# Varying an antibody Fv against an Alteromonadales recombinase domain-containing protein

The target is a recombinase domain-containing protein from Alteromonadales, possibly a single domain of it.

Target sequence: MNRKEQLTQHQQVLEAIKKIVKNYGRCSPPSYKQAAAALNAQQAKTTWGNEWTPQRLLRFLQRRGYSGLHGVQAELNGRPKKLR

Starting Fv, with VH and VL each numbered sequentially: VH: QVQLTESGPGLVAPSQSLSITCTVSGFSLTQENVHWVRQPPGKGLEWLVVIYADDRTSYNSALKSRLSISKDNSKSQVFLKMNSLQTDDTAMYYCARNSYLDYWGQGTTLTVSS VL: DIELTQSPATLSVTPGDSVSLSCRASQSVNTYLHWYQQKSHESPRLLIKYANERESGIPSRFSGSGSGTDFTLSINSVETEDFGMYFCQQYYISSSTFGGGTKLEIK

Structure prediction before any mutation:
């Protein structure tokens, strides 16, 4: 997979994560286990073709400047994506 | 094919309890959320309660003391219970999927008659 | 609770007219605002989710706009099958509420 395809895949995964989080509004986001399961049910894969785990999901988000699923929810609601 | 189907008693006496079941297919209750909404005859929609995929719940504050929701993931069923029924609880009761309610059941009518 | 106020209560139009339906929230719901159509003796049908995202299968003459407290559903060139009730719904904080509805009827 070349770099352009990787960036496109990462953006698609991020949009899928945002959609999952949106379903909870401003309530606590889903657990990492549940969010990873939802991504896997959509057959979304990691860069290396693996299934999502809670740890892989957290790491994916942190590499994109989010504190985690709470950070995704914060950004969707107009707050800083890294919540210290 | 996503489908939700409500079933309930139809007619109950005042002060009794309501139990309605939402049976779902085409998705898993471990991955999607289910809401209950009611509509009195000729009136608007009233949100009642949600049960999330992870079993968390949130209730309409005005009805919370009389409502409970539960589910059986293996049977693909969601259960709504309402106590102390009165005639103004007469309505069509719907279950629907997720916060944006993309799929609705056909509804089941509850009549509370004295 | 977040109150949603829909206006007008009734909108009488001739097929081919373009119309706008208003939904106003008592406090910000961000973009967590959804629109439904309900015809007589039918379950509600999702039209627009998250303020402006048209649901699959909904004709392009339907569109949504707004954020925060002020939302609009627009129907360009109303067709005869569009007459019925329209509801807005928010699910932003722990509980959800619906607006009172707008009846779209033939003039």
């Amino acid at each position: 997979m070349n770099r352009k395809e990787q960036l496109t895949q990462h953006q698609q995964v991020l949009e899928a994560i945002k959609k999952i989080v949106k379903n909870y509004g401003r309530c606590s986001p889903p657990s990492y286990k549940q969010a990873a399961a939802a991504l896997n049910a959509q057959q979304a894969k990691t860069t290396w073709g693996n299934e999502w785990t809670p740890q892989r999901l957290l790491r994916f988000l942190q590499r994109r400047g989010y504190s985690g699923l709470h950070g995704v929810q914060a950004e969707l609601n107009g707050r800083p994506k890294k919540l210290r | 094919q996503v489908q939700l189907t409500e079933s309930g008693p139809g007619l109950v006496a005042p002060s009794q309890s309501l139990s309605i079941t939402c049976t779902v297919s085409g998705f898993s209750l471990t991955q999607e959320n289910v809401h209950w909404v009611r509509q009195p005859p000729g009136k608007g929609l009233e949100w009642l309660v949600v049960i999330y995929a992870d079993d968390r719940t949130s209730y309409n504050s005005a009805l919370k003391s009389r409502l409970s929701i539960s589910k059986d993931n293996s049977k693909s069923q969601v259960f709504l219970k309402m106590n102390s029924l009165q005639t103004d609880d007469t309505a069509m009761y719907y279950c629907a999927r997720n916060s944006y309610l993309d799929y609705w059941g056909q509804g089941t009518t509850l009549t509370v008659s004295s | 609770d977040i109150e949603l106020t829909q206006s007008p209560a009734t909108l009488s139009v001739t097929p081919g007219d373009s119309v706008s339906l208003s939904c106003r929230a008592s406090q910000s719901v961000n973009t967590y605002l959804h629109w439904y159509q309900q015809k007589s003796h039918e379950s509600p049908r999702l039209l627009i989710k998250y303020a402006n995202e048209r649901e699959s299968g909904i004709p392009s003459r339907f569109s949504g706009s707004g954020s925060g407290t002020d939302f609009t559903l627009s129907i360009n060139s109303v067709e005869t099958e569009d007459f019925g009730m329209y509801f807005c719904q928010q699910y932003y904080i722990s509980s959800s509420t619906f607006g009172g509805g707008t009846k779209l009827e033939i003039k």

Every structure and every effect on binding described here was computed, not measured.

## 1. VL Y32Q

VL Y32Q was predicted to destabilize the complex relative to the starting design. The CDR-L1 tyrosine had rested against target K22 and G25 and hydrogen-bonded to target N77. With glutamine, the complex could not be modelled reliably. Glutamine can hydrogen-bond too, but it lacks the broad ring that probably let tyrosine cover this patch. The starting design remained the incumbent.

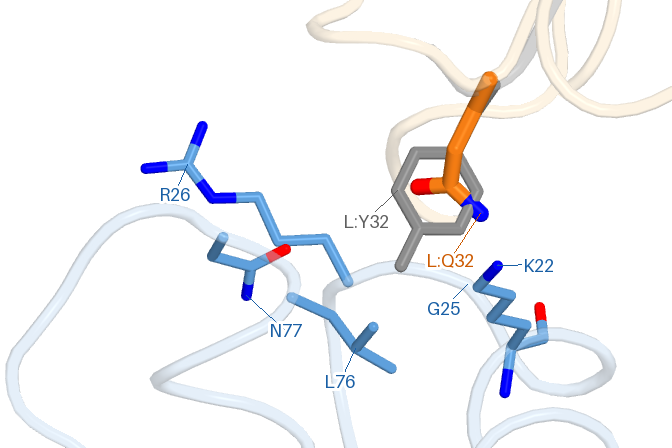
VL Y32Q beside target K22, G25 and N77, with the old side chain in gray, the new one in orange and target residues in blue. These views use one predicted model apiece and draw its polar contacts as dashes; a bond that most other predictions lack is treated as absent in the text.

## 2. VL Y32R

With VL Y32R, predicted binding was greatly reduced, and the incumbent stayed. No dependable binding geometry emerged. Arginine is long and flexible, a poor copy of a rigid ring, and its positive charge near target K22 and R26 may have added to the cost.

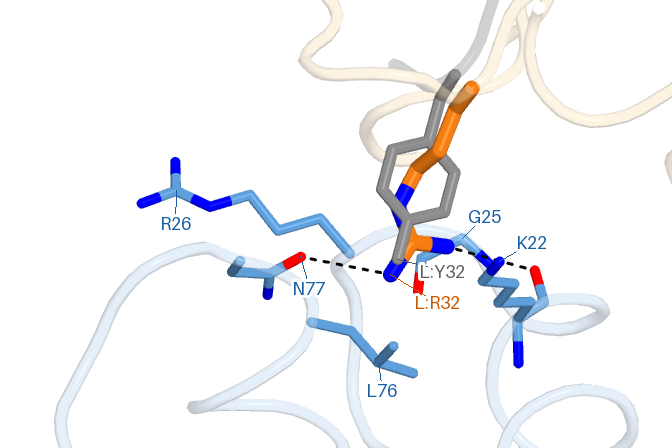
VL Y32R with target K22, G25, R26 and N77.

## 3. VH Y52W

VH Y52W was computed to be favorable. In CDR-H2, tyrosine had leaned against target Y24, at the end of a helix. Tryptophan kept that contact and also reached target C27 in the following loop, while VL Y91 gained a contact with the same cysteine. The larger ring system plausibly filled out a nonpolar patch shared by the two chains. This variant became the incumbent, carrying VH W52 forward.

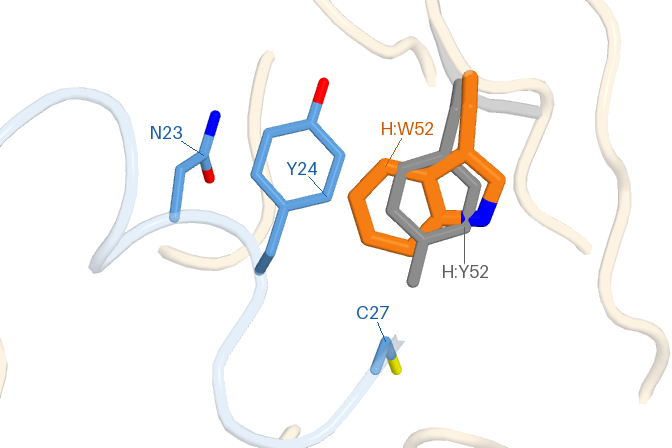
VH Y52W with target N23, Y24 and C27.

## 4. VH E32L/VH R56N/VL Y92S

The variant VH E32L/VH R56N/VL Y92S was expected to be a much weaker binder and was dropped. VH E32 had only grazed target N23, but the other two residues held the target loop. VH R56 hydrogen-bonded to the backbone of target S28 and P29, and VL Y92 lay against target R26, sharing a backbone-to-backbone hydrogen bond with it. Shortening both may have loosened that hold, though the variant's placement was too uncertain to tell.

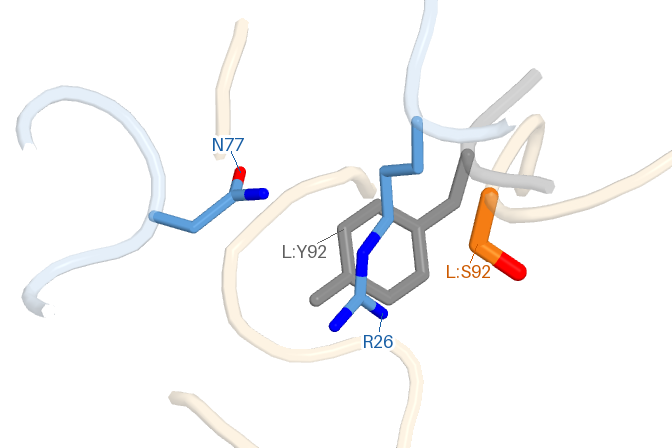
VL Y92S with target R26 and N77.

## 5. VH W52M/VL Y50D/VL Y92Q

Together, VH W52M/VL Y50D/VL Y92Q were predicted to destabilize the complex severely, leaving the incumbent in place. The swaps removed aromatic rings that had met target Y24 and C27, K22, and R26, respectively. VL Y50, in CDR-L2, had also hydrogen-bonded to the backbone of target K22, which the short aspartate might not reach. No trustworthy complex was obtained, and the loss could not be assigned to one swap.

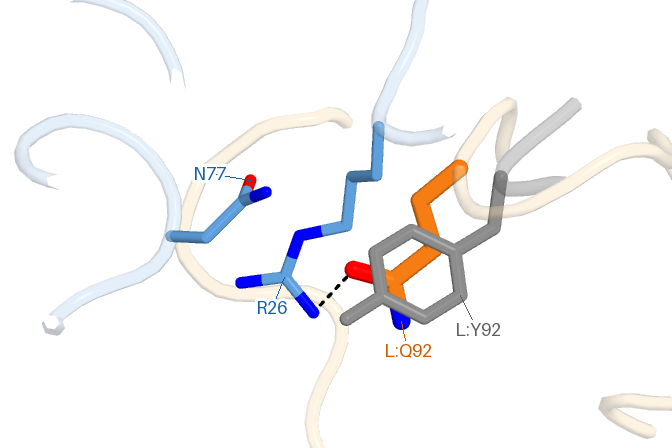
VL Y92Q with target R26 and N77.

## 6. VH W52F

Predicted binding was reduced by VH W52F, so tryptophan stayed. Phenylalanine still met target Y24, but both it and VL Y91 lost touch with target C27, and VH S99 gave up its hydrogen bond to the backbone of target N23. Contacts with target Q34 shifted from VH D54 to the backbone of VH T30, and VH R56 now touched target Y24. A single ring was apparently too small to span the patch.

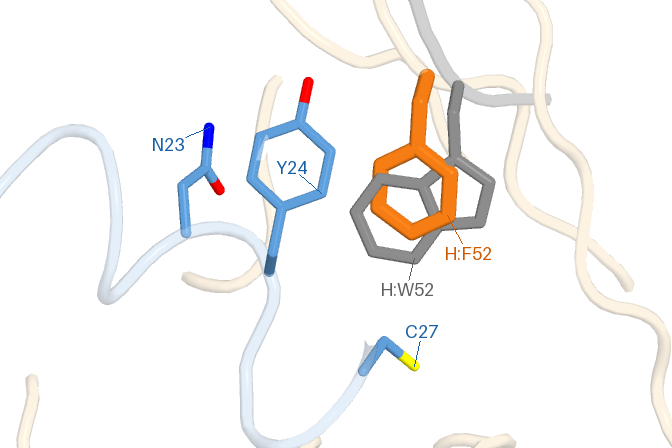
VH W52F with target N23, Y24 and C27.

## 7. VL Y32Q

VL Y32Q, now on the VH W52 background, was computed to be strongly unfavorable and was not kept. In this incumbent, the tyrosine lay against target K22, G25 and N77 while hydrogen-bonding to N77. Glutamine again left the binding mode unresolved, suggesting that the tryptophan in VH could not compensate for losing this ring in VL.

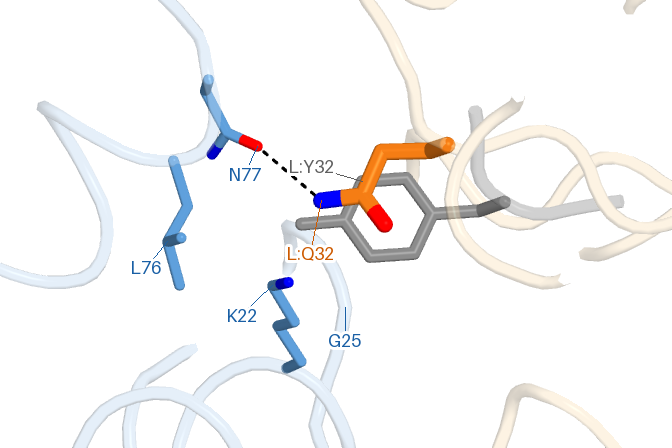
VL Y32Q with target K22, G25, L76 and N77.

## 8. VH W52N

The VH W52N variant was expected to bind far more weakly than the incumbent, which stood. Asparagine still touched target Y24, but the contacts to target C27 from this position and VL Y91 disappeared, as did the bond from VH S99 to the target N23 backbone. VH N33 gained a hydrogen bond to target Y24, and VH R56 came against that residue. The losses resembled those with phenylalanine, so the steeper drop may reflect how little nonpolar surface asparagine offers.

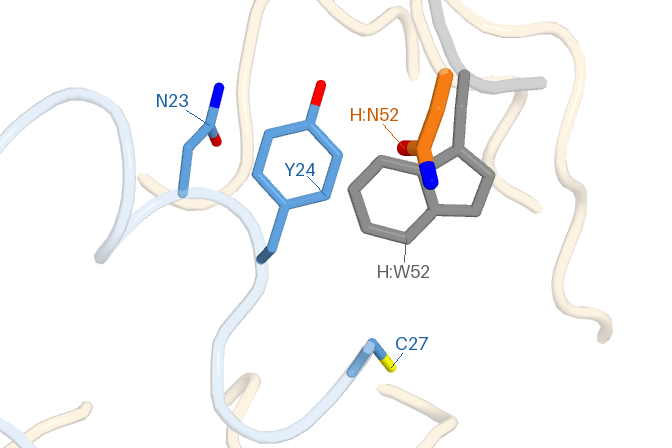
VH W52N with target N23, Y24 and C27.

## 9. VH A53S/VH S99G/VH Y100F

Predicted binding fell sharply with VH A53S/VH S99G/VH Y100F, and the variant was set aside. VH S99, in CDR-H3, had gripped target N23 through side-chain and backbone hydrogen bonds, whereas glycine merely brushed it. VH position 100 stayed marginal with either ring, and VH S53 gained a hydrogen bond to target Y24.

The Fv also settled differently, losing the bond from VL Y50 to target K22 and the contacts of VL Y91 with target C27 and VL I93 with target R26. Removing the serine hydroxyl is a plausible cause, but that swap was not tested alone.

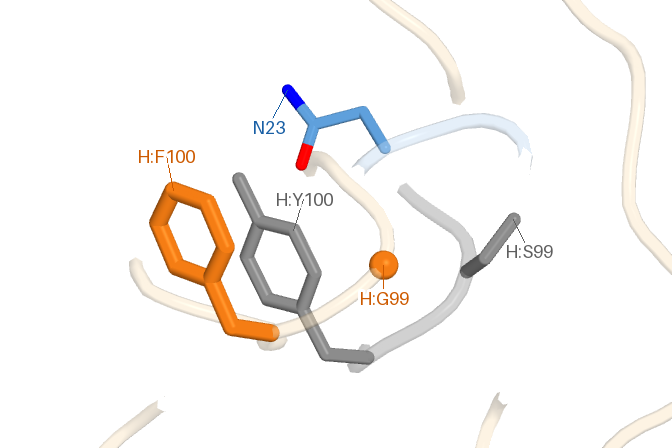
VH S99G/VH Y100F with target N23.

## 10. VL Y50E/VL E53P/VL Y92E

VL Y50E/VL E53P/VL Y92E was computed to be highly unfavorable, so the incumbent held. VL Y50 had lain along target K22 while VL E53 formed a salt bridge with it, and both side chains were now gone, along with the ring against target R26. New glutamates might seem to suit these basic residues, and proline may have strained CDR-L2, but the predicted arrangement was too uncertain to show either effect.

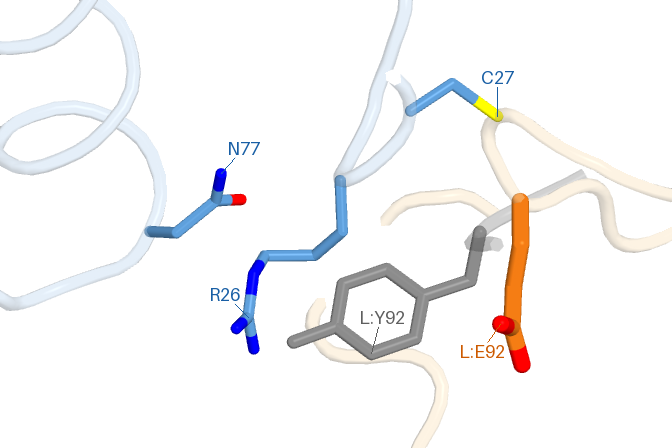
VL Y92E, overlaid on the earlier design's pose, with target R26, C27 and N77.

## 11. VH W52I

A large destabilization of the complex was predicted for VH W52I, which was discarded. Where tryptophan had bridged target Y24 and C27, isoleucine gave no reliable docking at all. It is hydrophobic, but short and branched near the backbone. Together with the other swaps here, this suggested that the site rewards a wide, flat surface more than hydrophobicity alone.

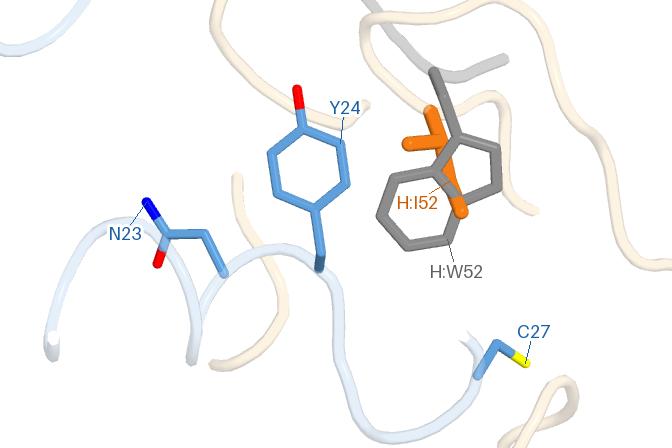
VH W52I with target N23, Y24 and C27.

## 12. VL Y92E

On its own, VL Y92E was expected to give a weaker binder, and the tyrosine was retained. Glutamate preserved both the backbone hydrogen bond and the side-chain contact with target R26, and added a salt bridge. VH N33 also gained a bond to the target N23 backbone, and VH R56 met target Y24.

However, VL Y32 no longer nestled against target K22 and N77, and VL Y91 lost target C27. The CDR-L3 tyrosine may help position these nearby rings, which an exposed salt bridge would not make up for.

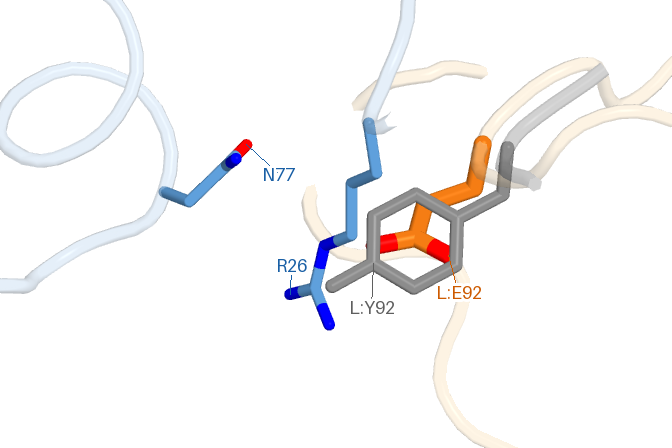
VL Y92E with target R26 and N77.

## 13. VH S99H/VL Y32T/VL Y50D

For VH S99H/VL Y32T/VL Y50D, predicted binding was drastically reduced, and nothing was carried forward. Bulky histidine replaced the small serine bonded to target N23, while both tyrosines touching target K22 gave way to short side chains. The variant could not be placed with confidence. Any of these changes could have disturbed the fit around this helix end.

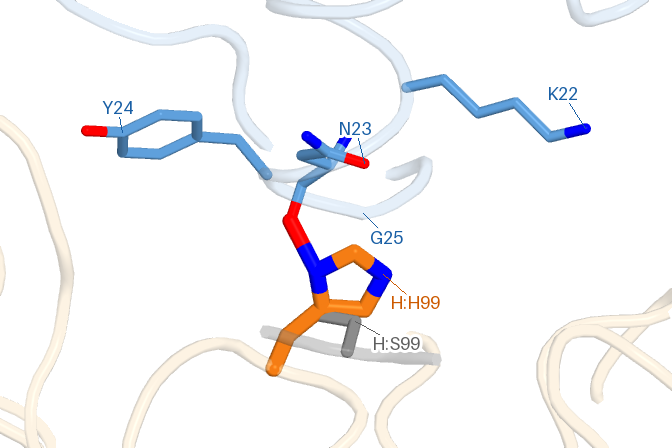
VH S99H with target K22, N23, Y24 and G25.

## 14. VH E32T/VL Y91F/VL S95P

The combination VH E32T/VL Y91F/VL S95P was predicted to stabilize the complex and became the incumbent, with all three swaps retained. VL F91 kept the contact with target C27, so the hydroxyl seemed dispensable. Neither VH T32 nor VL P95 touched the target consistently.

Elsewhere, VH A53 and the backbone of VH T30 engaged target Q34 in place of VH D54. VL Y92 reached target N77, while VL I93 left target R26. Proline may have stiffened CDR-L3, but the contacts did not clearly explain the gain, and no swap can take individual credit.

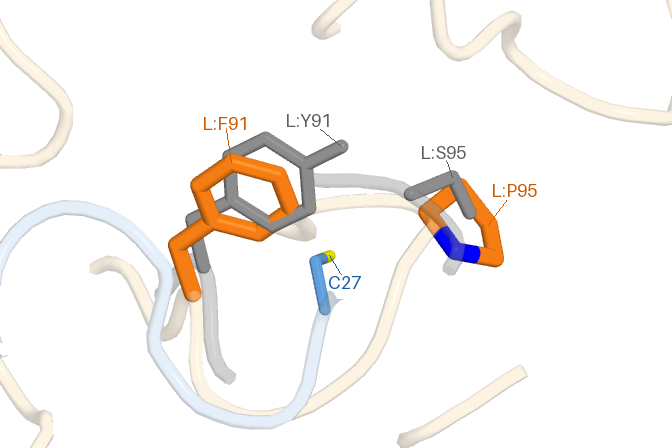
VL Y91F/VL S95P with target C27.

## 15. VL Y32E

Against this incumbent, VL Y32E was computed to be very unfavorable and was rejected. The tyrosine's contacts with target K22, G25 and N77 gave way to an unresolved complex. With neutral, positive and negative replacements all faring poorly, the missing phenol ring looked like a better explanation than charge.

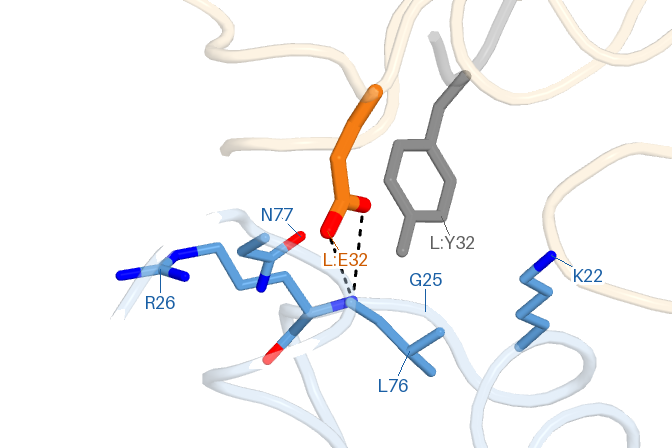
VL Y32E with target K22, G25, R26 and N77.

## 16. VH N33K/VL N30I/VL Y32W

VH N33K/VL N30I/VL Y32W was expected to be a far weaker binder, and the incumbent was kept. VH N33 had hydrogen-bonded to target N23, and VL N30 to the backbone of target N77. Lysine is much longer than asparagine, isoleucine has no polar group, and tryptophan lacks tyrosine's hydroxyl. With no credible complex and all three changed at once, whether tryptophan alone could serve remained open.

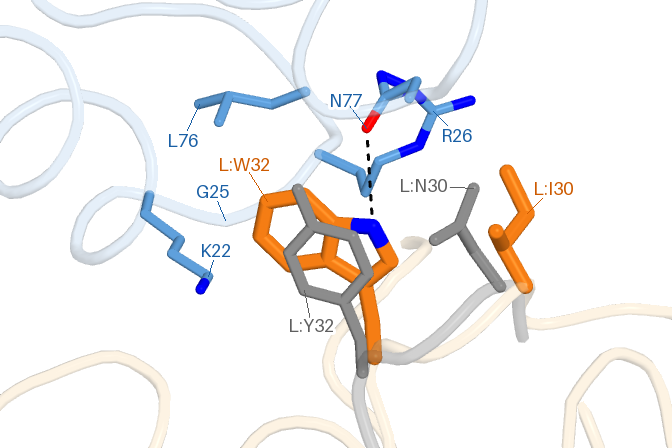
VL N30I/VL Y32W with target K22, G25, R26 and N77.

## 17. VH Q31G/VH D54A/VL Y92I

Introducing VH Q31G/VH D54A/VL Y92I reduced predicted binding substantially, so these swaps were not adopted. VH Q31, in CDR-H1, had hydrogen-bonded to the backbone of target A38 and rested against target A41, and glycine did neither. VL I92 held on to target R26 but lost target N77.

The Fv moved on the target, with VH A54 now touching target Q34 while VH T30 and VH A53 let go of it. Weakening two separate edges of the interface may have allowed that drift.

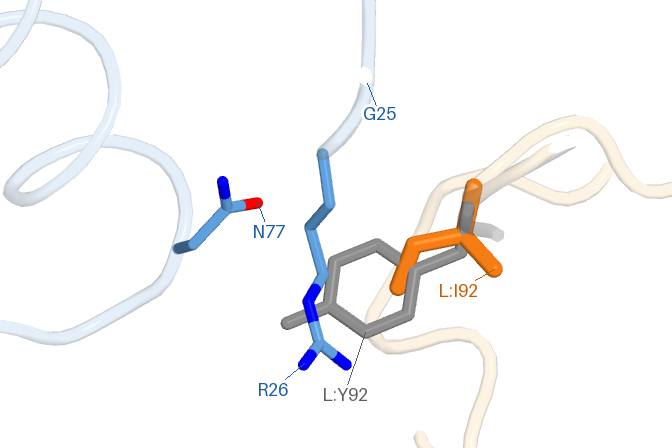
VL Y92I with target G25, R26 and N77.

## The best design and what the target wants

The best design was variant 14, which differed from the start by VH E32T/VH Y52W/VL Y91F/VL S95P. Its interface was modelled with confidence, and it was expected to be a much stronger binder than the starting Fv.

Final sequence: VH: QVQLTESGPGLVAPSQSLSITCTVSGFSLTQTNVHWVRQPPGKGLEWLVVIWADDRTSYNSALKSRLSISKDNSKSQVFLKMNSLQTDDTAMYYCARNSYLDYWGQGTTLTVSS VL: DIELTQSPATLSVTPGDSVSLSCRASQSVNTYLHWYQQKSHESPRLLIKYANERESGIPSRFSGSGSGTDFTLSINSVETEDFGMYFCQQFYISPSTFGGGTKLEIK

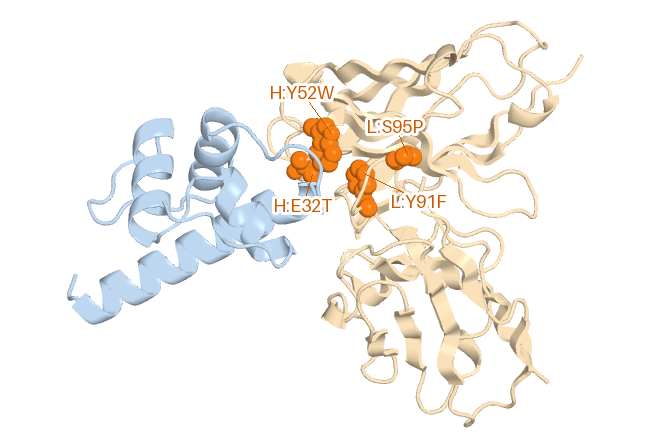
The whole final complex, with the target in pale blue, the Fv in pale orange and side chains that differ from the start as orange spheres.

The predictions favor aromatic cover over the target's helix end and loop from K22 to C27. Single swaps gave the clearest evidence: tryptophan at VH 52 to span target Y24 and C27, tyrosine at VL 32 against target K22, G25 and N77, and tyrosine over glutamate at VL 92 beside target R26. At VL 91, phenylalanine was enough to reach target C27.

The modelled interface also keeps small polar residues around target N23, namely VH N33, N98 and S99. VL Y50 and E53 hold target K22, while VH R56, VH Q31 and VL N30 bond to the target backbone at S28 and P29, A38, and N77, respectively. These positions were changed only in combination or not at all, so their individual importance is less certain.

The predictions argue against shrinking VH W52, trading the VL tyrosines for flexible polar or charged side chains, and removing several anchoring contacts at once. Even beside the target's basic residues, they favored a well-seated ring over an added negative charge.